# Fitting a nanobody to a bacterial ABM domain

A proline sits in a surface loop of our target, a bacterial ABM domain-containing protein, offering a binder both a ring to lean on and a backbone oxygen for hydrogen bonding. Beside it lie a pair of serines and a helical surface rich in leucine. Every structure and binding outcome here was predicted by computation, and none was measured.

Target sequence: MFMPDTCCTLVPYFEVPSENLSAFKELGPQFVEKTRNESGCVHYAFSFSGNTAHCREGYVNAEAVLAHLENVGNLLGQALKISKIVRLEVHAPASEIEKLKGPMSSLSPQYFTLEAGIRLSGA

Starting nanobody: QWQLVESGGGLVQAGGSLRLSCTASGFTLSIKSVGWYRQTAGNEREWVAFISPGGDTYYADSVKGRFTISRDNAKNTVYLQMNSLKPEDTAVYYCATVKDLISFILGRADYWGQGTPVTVSS

A model of the two together, with the target as the first chain:
């Protein structure tokens, strides 16, 4: 029941001006509804600290990350009209990172290569 | 002067095919990511198909299996082969150069073509 962790995790931080916070929070449930049917999504949740929004999100591989971005692209466009991504991290196996560098380059992610980890059943 | 020019649009019966072309002049298209968008009256442009310089392709779900994007670097041209056309494919089709896949999905292009209208009649 112990597997290496190969989850591709995106770690975006959005800065949301106060006048846009209510509108941004209305987008969260819409992202969740679009993501509900993605078989490659492992977890997906928005969280907030004042004017900073974060999405805790994991995917089974790079292809699932790109499918998610395709699926929510219109919503992401709406979110970026009222906020900005001030930091984006990508944590994944080296081979998956290589698949993401081209497609995601304009978001300027910082890439973190998974070196050690496990995935526990039911965790 | 730098231009993207679309061609190949027109009127076609449902179930038919068209091949759209996007030719660059004044710059080299082979080193750029290129995308096709379409727009119906009163709506935002929607993305349709993408090709990277390395040849990786992505398609909107509504066109997967029916449309194929390709490039001919010797002719400085990108194509959109549209098969099994449906009335809902009726739109003005635009090609654009984009930085990467996410820029394409977000509708953030560096250069836009003028558009070529496609009408699919039932």
């Amino acid at each position: 029941m112990f597997m290496p962790d190969t989850c591709c995790t995106l770690v975006p931080y959005f800065e949301v001006p106060s006048e846009n916070l209510s509108a941004f929070k209305e987008l969260g449930p819409q992202f969740v509804e679009k993501t509900r049917n993605e078989s490659g999504c492992v977890h997906y949740a928005f969280s907030f600290s004042g004017n900073t929004a974060h999405c805790r999100e994991g995917y089974v591989n790079a292809e699932a990350v790109l499918a998610h971005l395709e699926n929510v692209g219109n919503l992401l466009g709406q979110a970026l009209k009222i906020s900005k991504i001030v930091r984006l991290e990508v944590h994944a196996p080296a081979s998956e990172i290589e698949k993401l560098k081209g497609p995601m380059s304009s978001l300027s992610p910082q890439y973190f290569t998974l070196e050690a980890g496990i995935r526990l059943s039911g965790a | 002067q730098w231009q993207l020019v679309e061609s190949g649009g027109g009127l076609v019966q449902a179930g038919g095919s068209l091949r759209l072309s996007c030719t660059a002049s004044g710059f080299t298209l082979s080193i750029k990511s290129v995308g096709w968008y379409r727009q119906t009256a009163g709506n935002e442009r929607e993305w349709v198909a993408f090709i990277s310089p390395g040849g990786d392709t992505y398609y909107a779900d509504s066109v997967k299996g029916r449309f194929t994007i390709s490039r001919d670097n010797a002719k400085n041209t990108v194509y959109l082969q549209m098969n099994s056309l449906k009335p809902e494919d009726t739109a003005v089709y635009y090609c654009a150069t984009v930085k990467d896949l996410i820029s394409f999905i977000l509708g953030r292009a560096d250069y836009w073509g003028q558009g070529t209208p496609v009408t699919v009649s039932s």

Numbering runs sequentially along each chain, without an antibody scheme. In the starting model, the nanobody's CDR3 loop met that proline, P103, and the nearby helices, while CDR2 and the framework lay against target L66 and E70. A script chose the swaps, applying each pair to the nanobody that was the running best.

## Step 1: Y59R and I102L

Y59 in CDR2 grazed target E70, while I102 in CDR3 nestled against target L69, M104 and L107. The binder bearing Y59R and I102L was predicted to underperform the running best and was dropped.

L102 kept a backbone hydrogen bond to target P103 but lost contact with L69 and M104. Looser packing in this combination may have contributed.

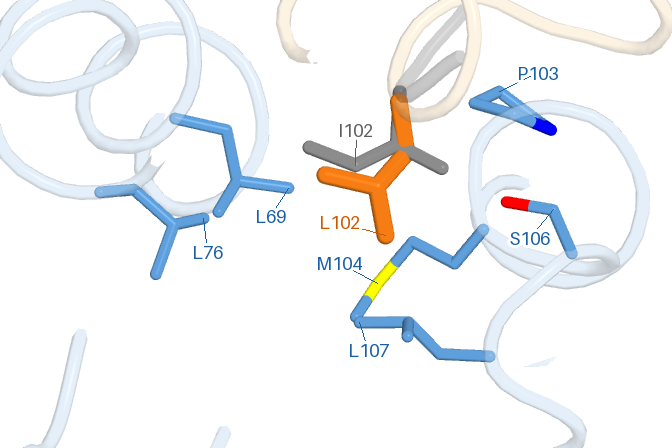
I102L, with the old side chain in gray, the new one in orange and target residues, including L69, P103, M104 and L107, in blue. Throughout, dashed lines are the polar contacts of just the one model drawn; the text counts only contacts that most of the models share.

## Step 2: I102L and L106I

Both swaps changed the branching of hydrophobic CDR3 residues: I102 touched target L69, M104 and L107, and L106 touched target L76 and L80. Against the target, the variant was predicted to perform far worse than the running best.

No reliable pose emerged, so there were no contacts to explain why.

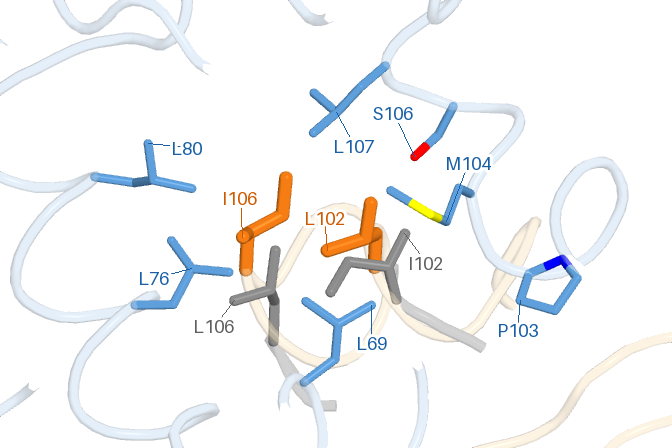
I102L and L106I beside target L69, L76, L80 and L107.

## Step 3: L106I and R108I

L106 rested on target L76 and L80, and R108, also in CDR3, brushed L80. For this variant, predicted binding deteriorated sharply.

The model could not place the binder with confidence, leaving the cause open. The starting design stayed.

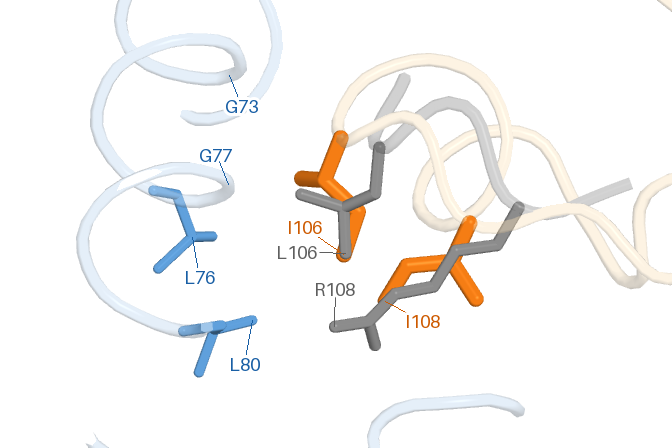
L106I and R108I near target L76, G77 and L80.

## Step 4: V98G and I102L

V98, early in CDR3, had no consistent target contact, whereas I102 lay against target L69, M104 and L107. The binder bearing V98G and I102L outperformed the running best in the prediction, and both swaps were carried forward.

L102 touched target M104 and L107 and kept the backbone bond to P103. Binder E44, W47 and Y58 gained contacts with target K81, N74 and E70, respectively, though binder S103 lost a hydrogen bond to target S106. Glycine's flexibility may have let the loop settle differently, but neither swap was tested alone.

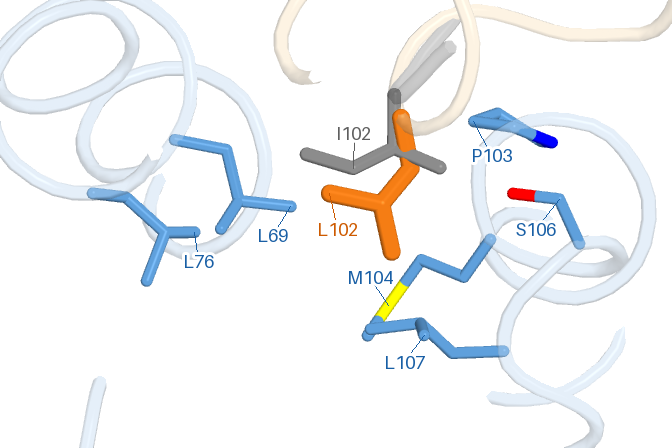
I102L among target L69, P103, M104 and L107.

## Step 5: Y58V and L106D

Y58 in CDR2 covered target L66 and E70, and L106 met target L76, L80 and L107. The variant was predicted to perform far worse against the target than the running best, and was discarded.

It had no dependable pose. Burying a charged aspartate among leucines would probably be costly, and valine offers less surface than tyrosine.

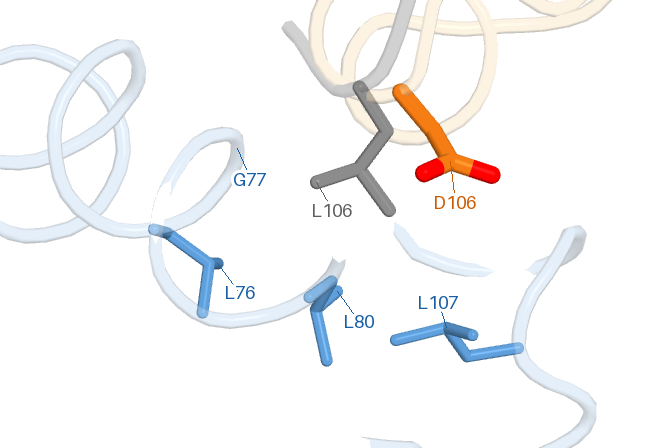
L106D laid onto the earlier design's pose, beside target L76, L80 and L107.

## Step 6: L102I and I105R

L102 contacted target P103, M104 and L107, while I105 in CDR3 sat against target L69 and G73. For this variant, modelled binding deteriorated greatly, and neither swap was kept.

No convincing complex formed. A long, charged arginine plausibly fits poorly on that nonpolar patch, although isoleucine at 102 might also have suited the loop less once G98 was present.

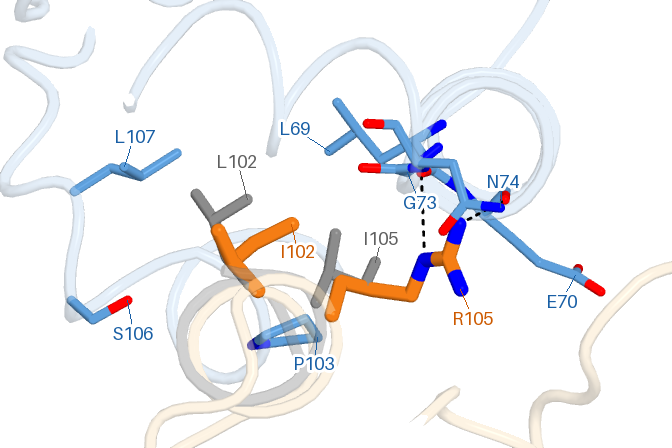
L102I and I105R near target L69, G73, P103 and L107.

## Step 7: Y58F and L101M

Y58 touched target L66 and E70. L101 in CDR3 leaned on target P103 and bonded to it backbone to backbone. The binder bearing Y58F and L101M was predicted to underperform the running best and was set aside.

F58 kept both neighbours. M101 reached target L66, L69 and E70 but lost the backbone bond, and binder S103 lost its bond to target S106. Broader packing may not have repaid those losses, though removing the tyrosine hydroxyl could also have mattered.

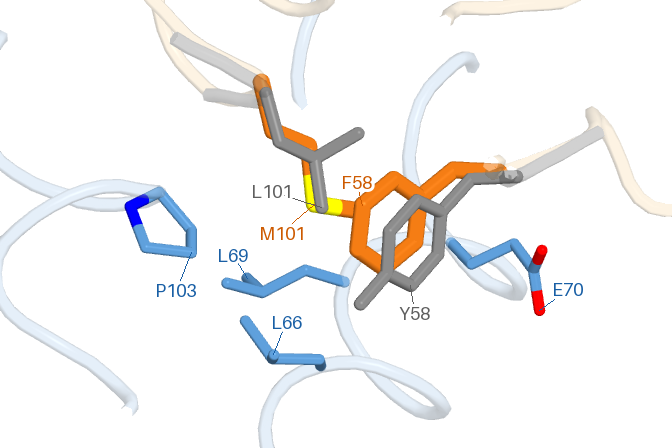
L101M and Y58F with target L66, L69, E70 and P103.

## Step 8: D100Y and S103G

D100 in CDR3 touched target P103 and hydrogen-bonded to the side chains and backbones of target S105 and S106. Binder S103 also bonded to S106. Against the target, the variant performed far worse than the running best in the model, and was dropped.

Y100 lay on target G102 and P103 without the serine bonds, and G103 only skimmed target S106. New contacts from binder L101 and R108 apparently could not replace that polar network.

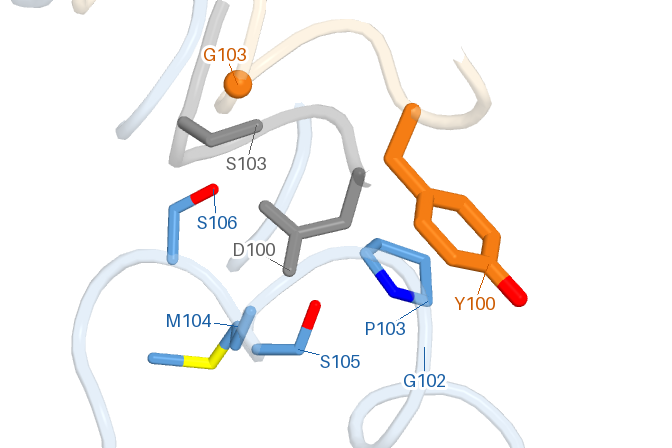
D100Y and S103G beside target G102, P103, S105 and S106.

## Step 9: Y59A and D100L

Y59 now made a backbone hydrogen bond to target E70, and D100 held the target's serine pair. For this variant, predicted binding fell steeply, so the running best stood.

The pose was unresolved. Leucine resembles aspartate in shape, but its side chain cannot accept hydrogen bonds, making D100L the likelier culprit.

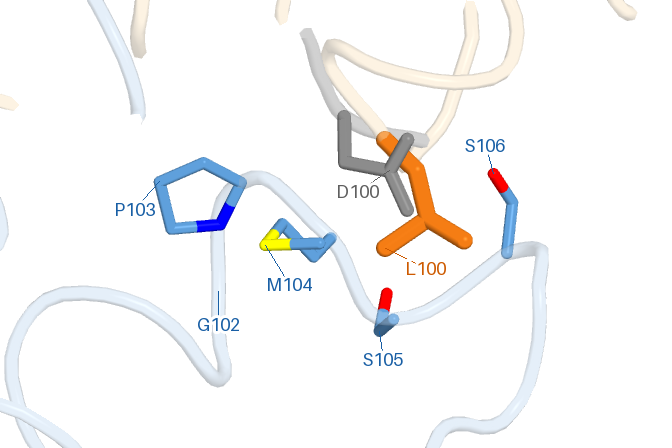
D100L laid onto the earlier design's pose, near target P103, S105 and S106.

## Step 10: Y58R and Y59K

Y58 rested on target L66 and E70, and Y59 had its backbone bond to E70. The binder bearing both positive charges was predicted to underperform the running best and was not kept.

R58 retained the packing and formed salt bridges with target E63 and E70. However, K59 lost the backbone bond, binder D61 lost a salt bridge to target K34, and binder K64 left target E70. The new charge pairs may have cost more than they gave.

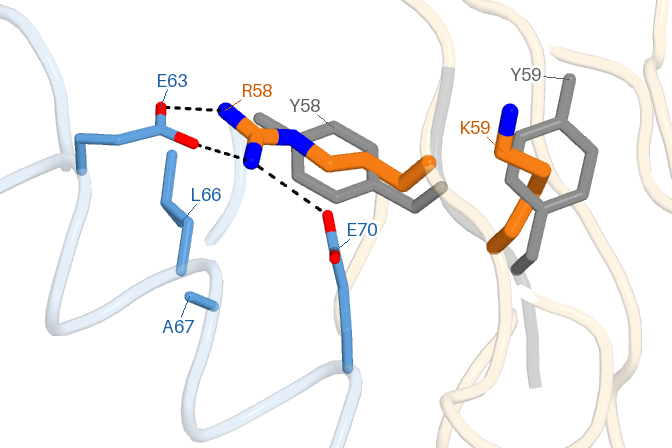
Y58R and Y59K facing target E63, L66 and E70.

## Step 11: S33D and L102I

S33 in CDR1 had no lasting target contact, while L102 engaged target P103, M104 and L107. The variant was computed to perform much worse against the target than the running best, and was discarded.

The binder adopted a different pose, with I102 against target L69, G73 and L76. Leaving the proline loop probably hurt, but either swap could have prompted the move.

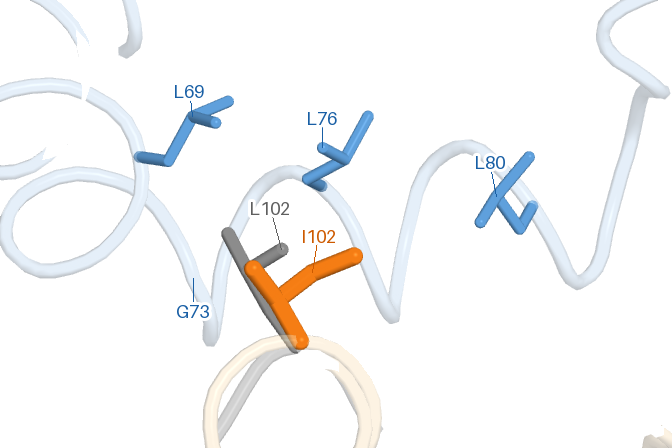
L102I, with the old binder laid onto the new pose, near target L69, G73 and L76.

## Step 12: Y59R and R108I

Y59 had a backbone bond to target E70, and R108 made only glancing contact with target L107. For this variant, predicted binding improved, and it became the running best.

R59 kept the bond, and I108 had no stable partner. Binder S103 changed how it bonded to target S106, while binder K64 lost contact with target E70. These changes do not clearly explain the gain. Both swaps had appeared in losing pairs, suggesting that context mattered.

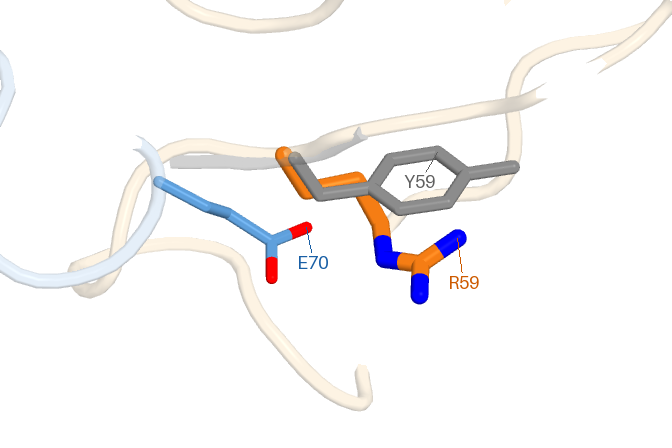
Y59R beside target E70.

## Step 13: R59N and D100F

R59 bonded to target E70, and D100 to target S105 and S106. The binder bearing R59N and D100F was predicted to fall far short of the running best and was dropped.

No trustworthy pose was found. Like tyrosine and leucine before it, phenylalanine presumably could not stand in for a compact carboxylate beside the serines.

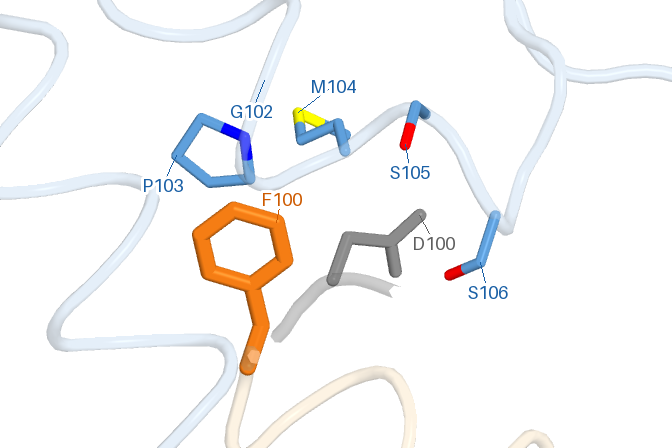
D100F near target P103, S105 and S106.

## Step 14: T57K and R59K

T57 in CDR2 scarcely reached target E70, to which R59 made its backbone bond. Against the target, the variant was predicted to perform far worse than the running best, which stayed in place.

Neither lysine formed a salt bridge, though K59 kept the backbone bond. Binder Y58 and I105 gained packing, but L102, S103 and L106 lost contacts with target L69, S106 and L76, respectively. The CDR2 swaps may have unsettled CDR3.

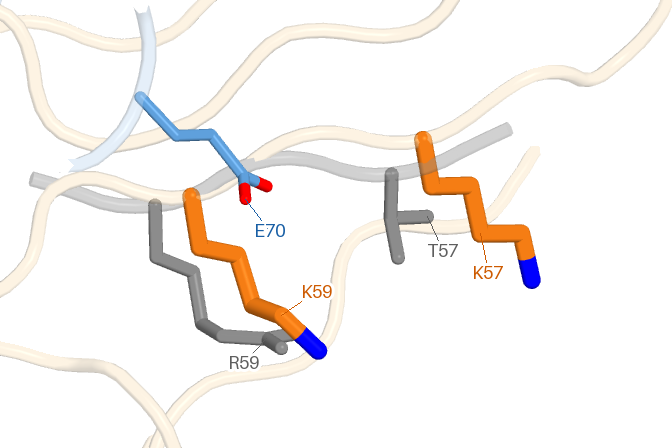
R59K and T57K beside target E70.

## Step 15: K99R and L106I

K99 in CDR3 lightly touched target S106, and L106 lay on target L76 and L80. For this variant, computed binding improved, and both swaps were kept.

R99 remained peripheral, while I106 reached target L107 as well as L76 and L80. Binder R59 gained a salt bridge to target E70, and W47 and Y58 added packing on target G73 and L66, although binder S103 lost its hydrogen bond. L106I had twice been part of large predicted losses, so any benefit probably depended on the surrounding sequence.

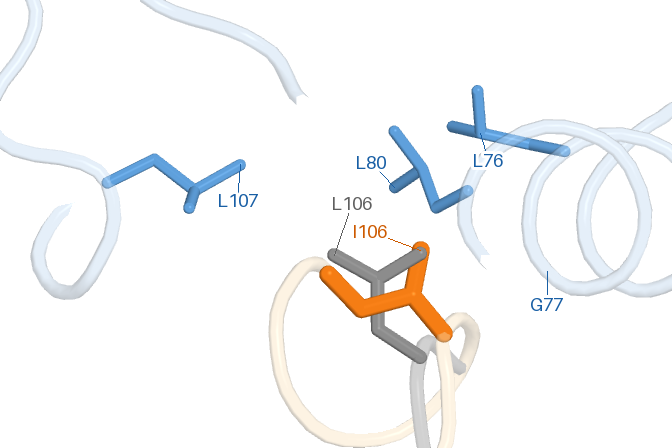
L106I among target L76, L80 and L107.

## The best design

The step 15 design was the best overall, carrying Y59R, V98G, K99R, I102L, L106I and R108I. Its interface was modelled with confidence, and its predicted binding was far better than the starting nanobody's.

Final sequence: QWQLVESGGGLVQAGGSLRLSCTASGFTLSIKSVGWYRQTAGNEREWVAFISPGGDTYRADSVKGRFTISRDNAKNTVYLQMNSLKPEDTAVYYCATGRDLLSFIIGIADYWGQGTPVTVSS

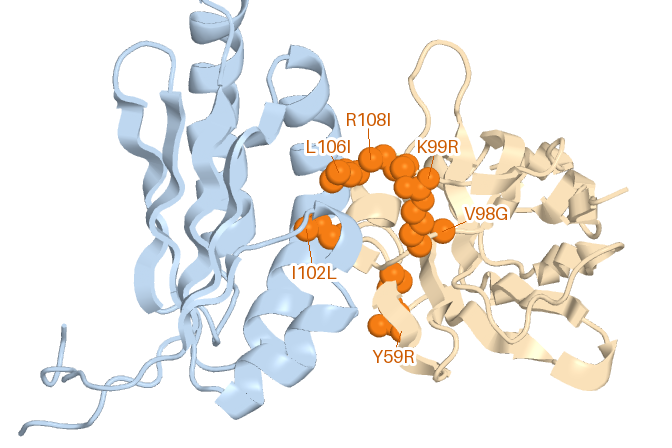
The final complex, with the target in pale blue, the binder in pale orange and side chains that differ from the start as orange spheres.

## What this target wants

The predictions favor a CDR3 that combines hydrogen bonds with hydrophobic packing. Aspartate at binder position 100 engages target S105 and S106, while the backbones of L101 and L102 hold target P103. Aliphatic side chains at binder positions 102, 105 and 106 cover target L69, G73, L76, L80, M104 and L107. The choice between leucine and isoleucine appears to depend on context, and the best combination included glycine at 98.

Around target L66 and E70, the favored binder has tyrosine at 58 and arginine at 59. Its framework residues E44, W47 and D61 extend the interface to target K81, N74 and K34.

The predictions argue against replacing binder D100 with a hydrophobic or aromatic residue, putting charge at 105 or 106, or loading CDR2 with positive residues simply because glutamates lie opposite. Since the swaps came in pairs, these preferences remain inferences.